The starting design is a nanobody whose CDR3 lies along a strand of its target, an N-acetylmuramoyl-L-alanine amidase, with CDR2 covering the hydrophobic surface beside it.

Target sequence: MSNPSRYAVTLPGVPGTHAPPEVVIVHATGEMTANGPVYADPPGTFRVEIAGETARPLAEPSGPGQHTCLHAVPLP

Starting nanobody: QVQLVESGGGLVQAGGSLRLSCAASGLTLSNYNVAWFRRAPGKEREFVAAILSFIDMTYYADSVKGRFTISRDHAKNTVSLQMNSLRPEDTAVYYCAAARERYRTKIGSLSFYDYWGQGTRVTVSA

All structures and binding effects here are inferred by computation, not observed. Numbering is sequential along each chain and follows no antibody scheme.

In CDR3, Tyr103 and Thr105 form backbone hydrogen bonds with target Ile25 and Val23, while Glu101 and Arg104 form salt bridges with target Arg6 and Glu22. In CDR2, Leu52 and Tyr59 rest on target Val23, and Ile55 and Met57 meet target Val73.

Design 1 is Tyr59Phe+Thr105Lys. Tyr59 hydrogen-bonds to target Thr10 and touches Pro21 and Val23; Thr105 engages only through its backbone. Compared with the start, which is the initial reference, the pair is predicted to preserve affinity. Phe59 loses the hydrogen bond, while Lys105 adds packing against target Val23 and Ile25. These effects may cancel or both be small. Neither substitution is kept.

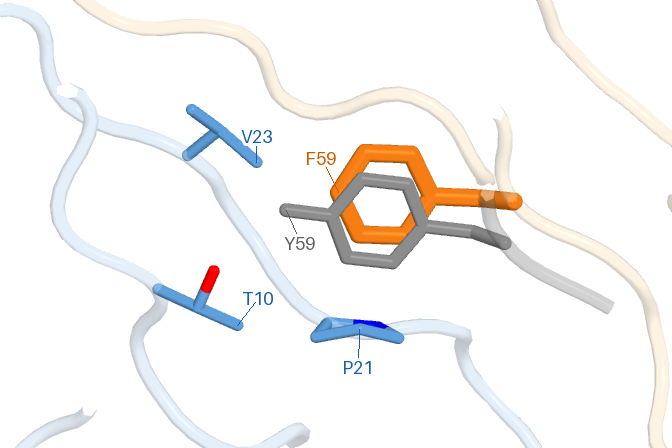
Tyr59Phe beside target Thr10, Pro21 and Val23, with the old side chain gray, the new one orange and target residues blue. These views use one predicted model apiece and draw its polar contacts as dashes; only those that persist from model to model count as bonds in the text.

Design 2, Lys106Arg, changes a CDR3 residue lying against target Glu22. The interaction is expected to be unaffected. Arginine offers the same charge and contact, and the reference stands.

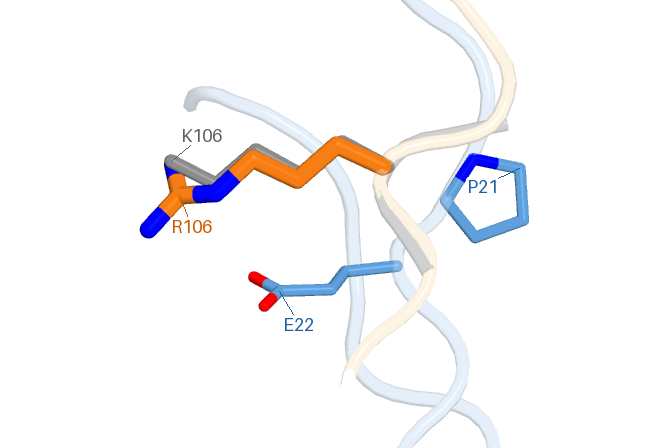
Lys106Arg with target Pro21 and Glu22.

Design 3, Thr105Ile, replaces the residue paired with the backbone of target Val23. It is likely a large improvement and becomes the reference. Ile105 keeps that bond and adds side-chain contact with target Val23 and Ile25. Both threonine and isoleucine are beta-branched and suit a strand, but the fully nonpolar isoleucine probably matches this hydrophobic patch better.

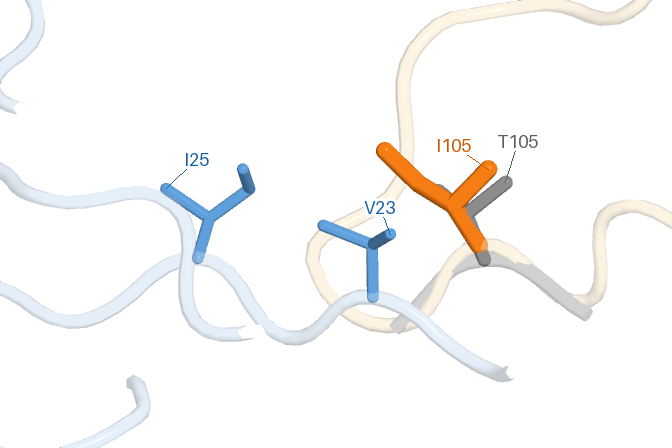
Thr105Ile with target Val23 and Ile25.

Design 4 is Ile107Pro, at a CDR3 position that only grazes target Pro21 and Val23. Its modelled binding is judged better, and it becomes the reference. Pro107 settles against target Pro20, as does binder Tyr59, which gives up its hydrogen bond to target Thr10. Packing between the proline rings, or a stiffer loop, may account for the gain.

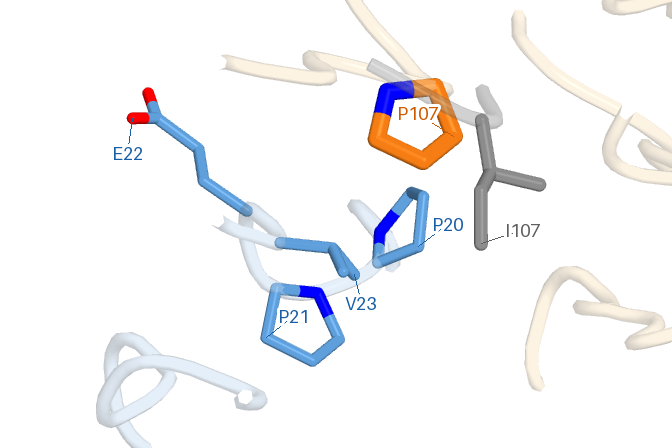
Ile107Pro with target Pro20, Pro21, Glu22 and Val23.

Design 5, Ile105Phe, enlarges the side chain over target Val23 and Ile25. Predicted binding is far worse than that of the reference. Phe105 retains target Val23 but loses Ile25. Binder Tyr59 and Pro107 both leave target Pro20, engaging target Thr10 and Val23 respectively. The ring seems too bulky to fit without displacing its neighbours, and Ile105 stays.

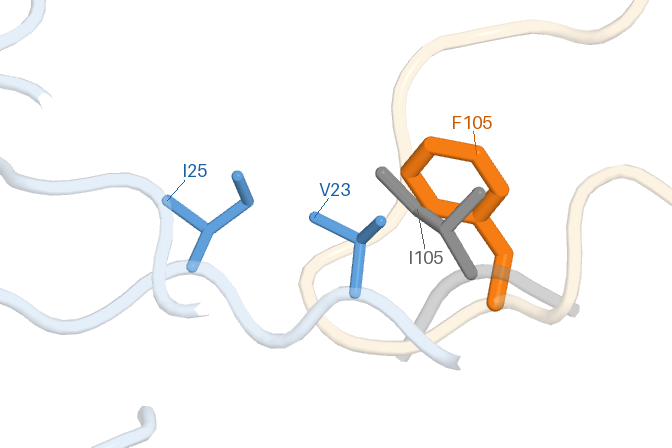
Ile105Phe with target Val23 and Ile25.

Design 6, Pro107Val, replaces the ring resting on target Pro20. It is predicted to reduce affinity sharply and is dropped. Valine still touches target Pro20, although binder Tyr59 no longer does. So small a change in contacts hardly explains the loss; beta-branching may suit this part of the loop poorly.

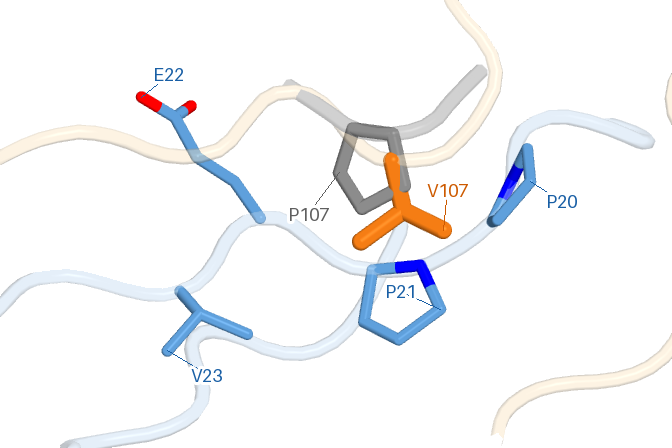
Pro107Val with target Pro20, Pro21, Glu22 and Val23.

Design 7 is Phe54Ile+Pro107Met. Phe54, in CDR2, touches target Ile25 and Leu75, and Pro107 touches target Pro20. The interaction is expected to be favoured, and both substitutions enter the reference. Ile54 keeps only target Leu75, while Met107 spans target Pro20 and Pro21. Binder Met57, Tyr59 and Ile105 lose contact with target Val73, Pro20 and Ile25, respectively. Methionine's flexible reach may outweigh these losses, but this design cannot separate the two substitutions.

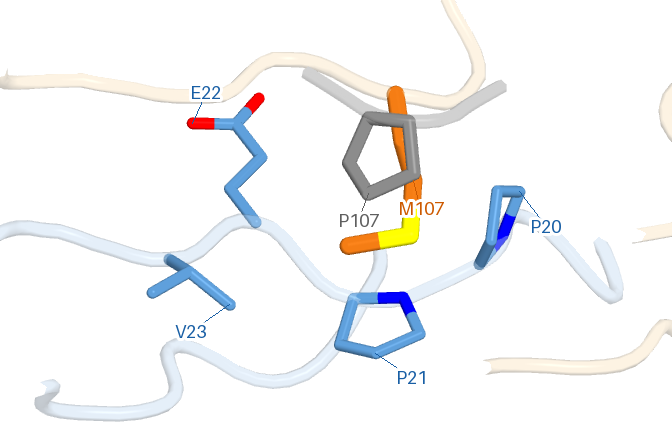
Pro107Met with target Pro20, Pro21, Glu22 and Val23.

Design 8, Tyr32Ala, trims a CDR1 residue with no lasting target contact. It is likely a wash. Alanine is also out of contact, which probably explains the tolerance, although binder Ile54 now reaches target Ile25. The reference is unchanged.

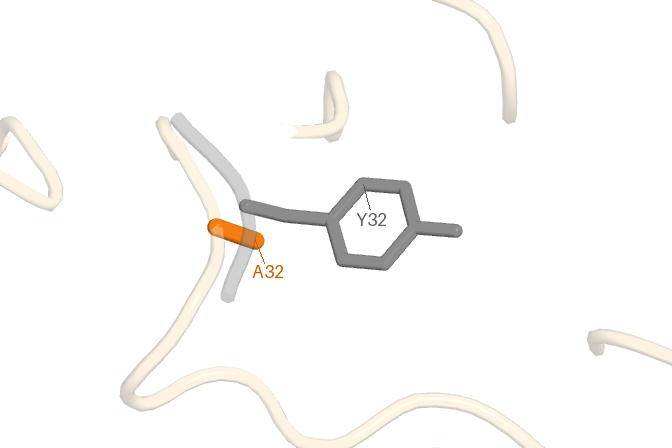
Tyr32Ala, with no target residue near enough to draw.

Design 9, Tyr59Pro, removes the aromatic ring lying on target Pro21 and Val23. Its computed binding is judged equivalent. Pro59 keeps only target Pro21, and binder Met57 moves from target Ala8 onto Pro21 and Val23. That shift may compensate, even as binder Leu52 and Ile55 lose target Val23 and Pro76. Tyr59 is retained.

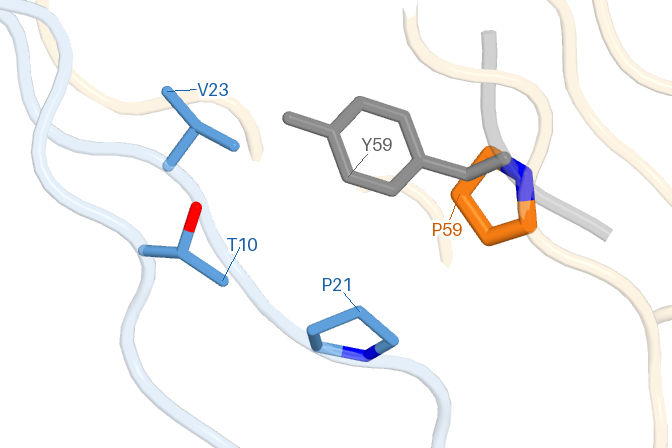
Tyr59Pro with target Thr10, Pro21 and Val23.

Design 10 is Lys106Arg+Met107Pro. Lys106 meets target Glu22, and Met107 covers target Pro20 and Pro21. Predicted binding is worse than that of the reference, so neither is kept. Arg106 holds its contact, but Pro107 reaches only target Pro20. Binder Ile105 regains target Ile25, while binder Leu52 loses target Val23. Since Lys106Arg was neutral earlier, removing methionine is the likelier cause.

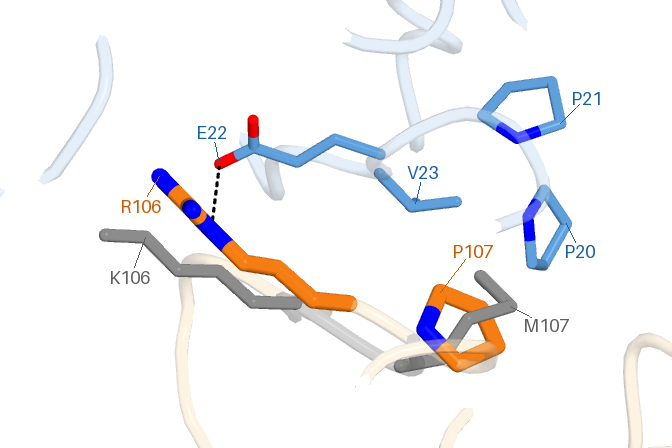
Lys106Arg+Met107Pro with target Pro20, Pro21, Glu22 and Val23.

Design 11, Gly108Asp, adds a side chain where CDR3 just brushes target Pro20. It is predicted to reduce affinity. Asp108 lies against that proline, and binder Asp62 gains a hydrogen bond to target His18, so the contacts do not explain the loss. Placing a charge against a nonpolar ring, or giving up glycine's backbone freedom, may be costly. Gly108 stays.

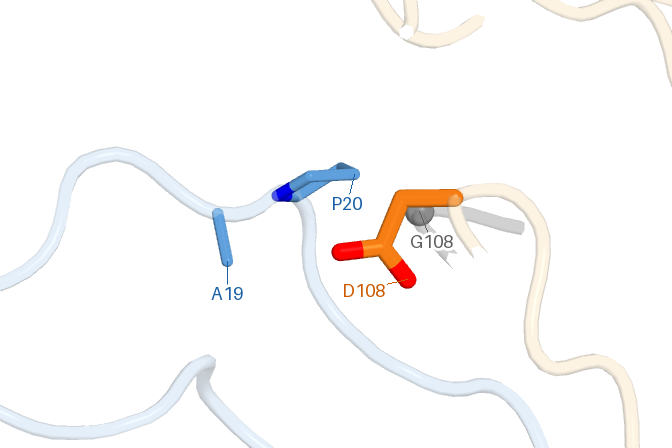
Gly108Asp with target Ala19 and Pro20.

Design 12 applies Lys106Arg alone to the current reference, where lysine still touches target Glu22. The interaction is expected to be unaffected. Arg106 now forms a salt bridge with that glutamate, which perhaps adds little because binder Arg104 already pairs with it. Lysine is retained.

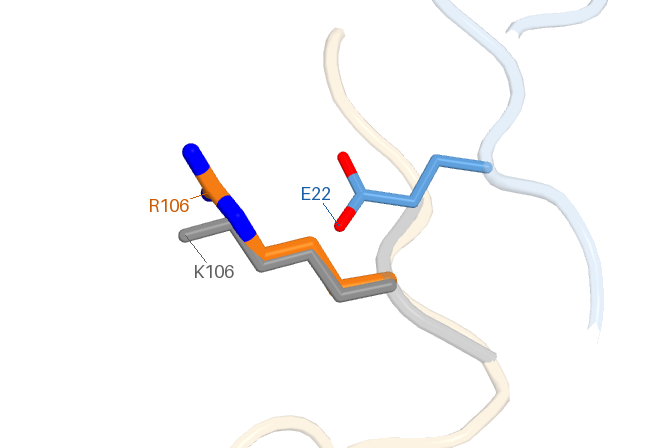
Lys106Arg with target Glu22.

Design 13 is Ile54Leu+Tyr103Arg. Ile54 touches target Leu75; Tyr103 bonds to the backbone of target Ile25 and lies across Asp41, Pro42 and Pro43 in a target loop. The pair is likely a major setback and is dropped. Leu54 adds target Ile25, and Arg103 keeps the backbone bond but loses target Asp41. Binder Ile55 and Met57 also come away from target Pro76 and Ala8. Losing the aromatic ring is a plausible cause, though either substitution could contribute.

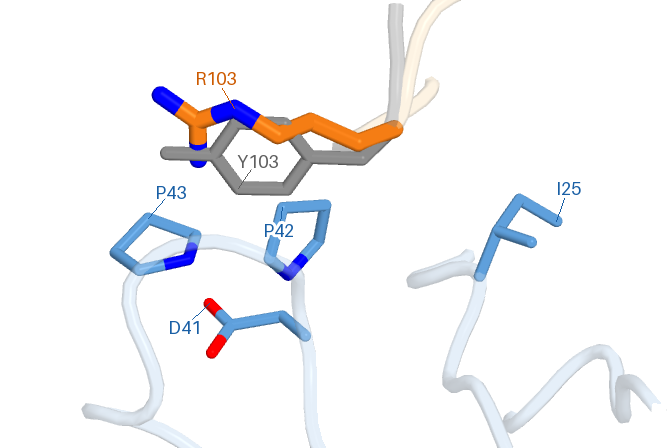
Tyr103Arg with target Ile25, Asp41, Pro42 and Pro43.

Design 14, Tyr103Phe, removes the hydroxyl from the ring on that same target loop. Its modelled binding is judged equivalent. Phe103 reproduces all of tyrosine's contacts, suggesting that the hydroxyl is dispensable. The reference stands.

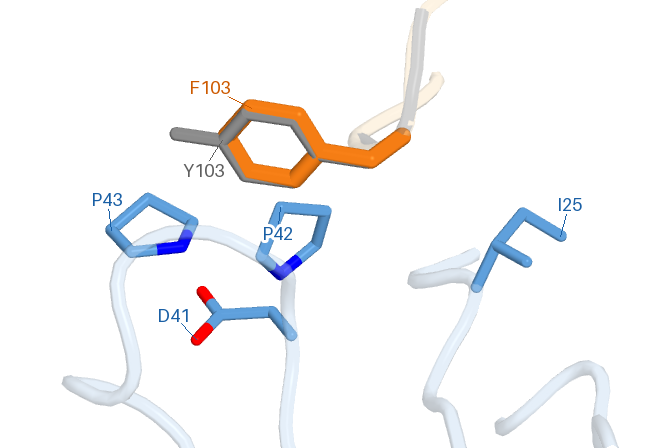
Tyr103Phe with target Ile25, Asp41, Pro42 and Pro43.

Design 15 is Tyr103Arg alone, replacing the ring over target Asp41, Pro42 and Pro43. Predicted binding is worse than that of the reference, and Tyr103 stays. The backbone bond survives, but the side chain meets only target Pro42. A flat aromatic face probably covers the prolines better than a flexible, charged chain. The loss is milder than in design 13, suggesting that Ile54Leu added to the cost there.

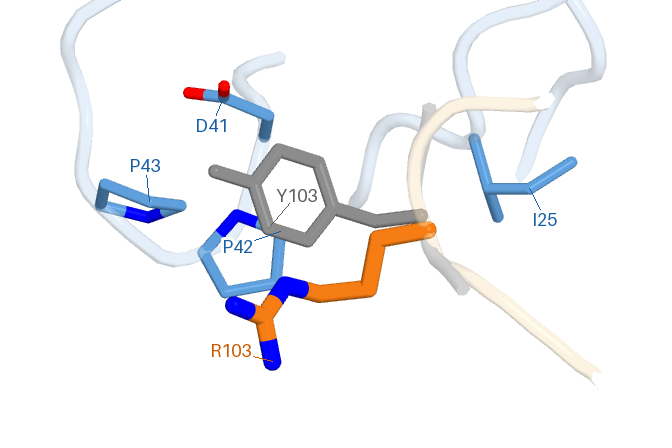
Tyr103Arg with target Ile25, Asp41, Pro42 and Pro43.

Design 16, Met107Ile, puts the starting residue in place of the methionine on target Pro20 and Pro21. It is predicted to reduce affinity and is not kept. Isoleucine only skims target Pro21 and Val23, supporting the idea that a longer, unbranched chain is better able to cover both prolines.

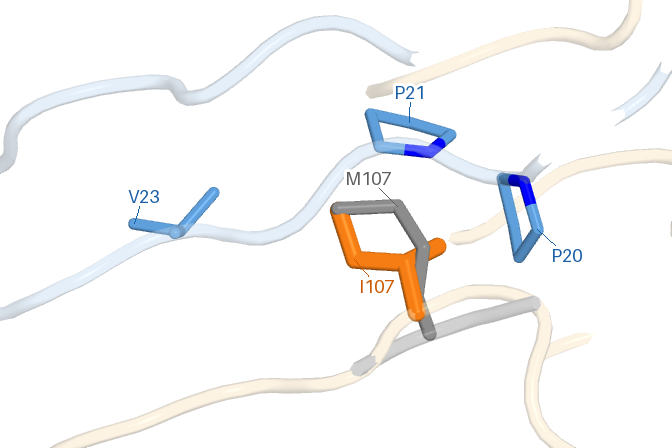
Met107Ile with target Pro20, Pro21 and Val23.

Design 17, Ile54Gln, makes the residue against target Leu75 polar. It is likely a wash, and Ile54 stays. Gln54 keeps that contact and adds a hydrogen bond to target Arg6, which may only repay the cost of removing water from the amide.

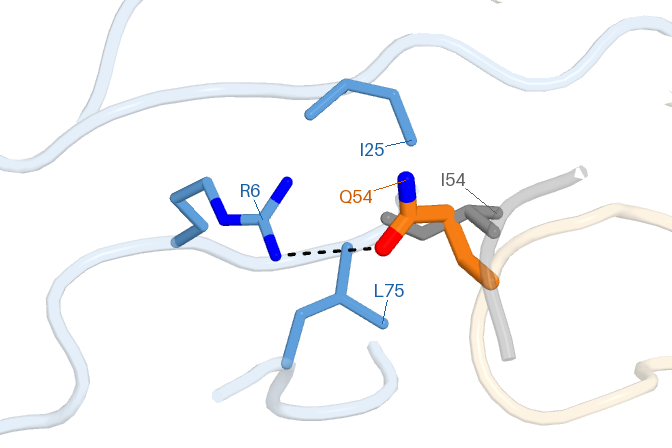
Ile54Gln with target Arg6, Ile25 and Leu75.

The best overall is design 7, which differs from the start by Phe54Ile+Thr105Ile+Ile107Met. Its predicted binding is far better than that of the start, and its interface is modelled with confidence.

Final nanobody: QVQLVESGGGLVQAGGSLRLSCAASGLTLSNYNVAWFRRAPGKEREFVAAILSIIDMTYYADSVKGRFTISRDHAKNTVSLQMNSLRPEDTAVYYCAAARERYRIKMGSLSFYDYWGQGTRVTVSA

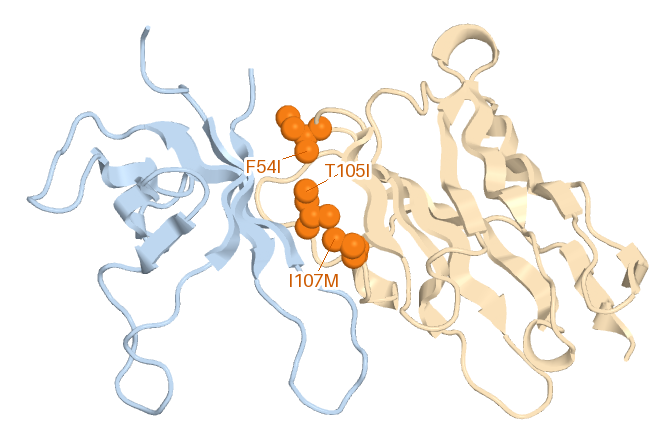
The whole final complex, target pale blue and binder pale orange, with side chains that differ from the start as orange spheres.

The predictions favour a binder whose CDR3 pairs backbone to backbone with target Val23 and Ile25 and covers the nearby nonpolar surface. On the binder, that means an aromatic ring at 103 for target Pro42 and Pro43, isoleucine at 105 over target Val23, methionine at 107 across target Pro20 and Pro21, and glycine at 108. Binder Arg104 pairs with target Glu22, though its contribution is untested. Binder positions 32, 54, 59 and 106 tolerate some change, and added polar bonds at 54 and 106 bring no clear predicted gain. The choices to avoid are arginine at 103, a bulky ring at 105, beta-branched residues at 107 and aspartate at 108.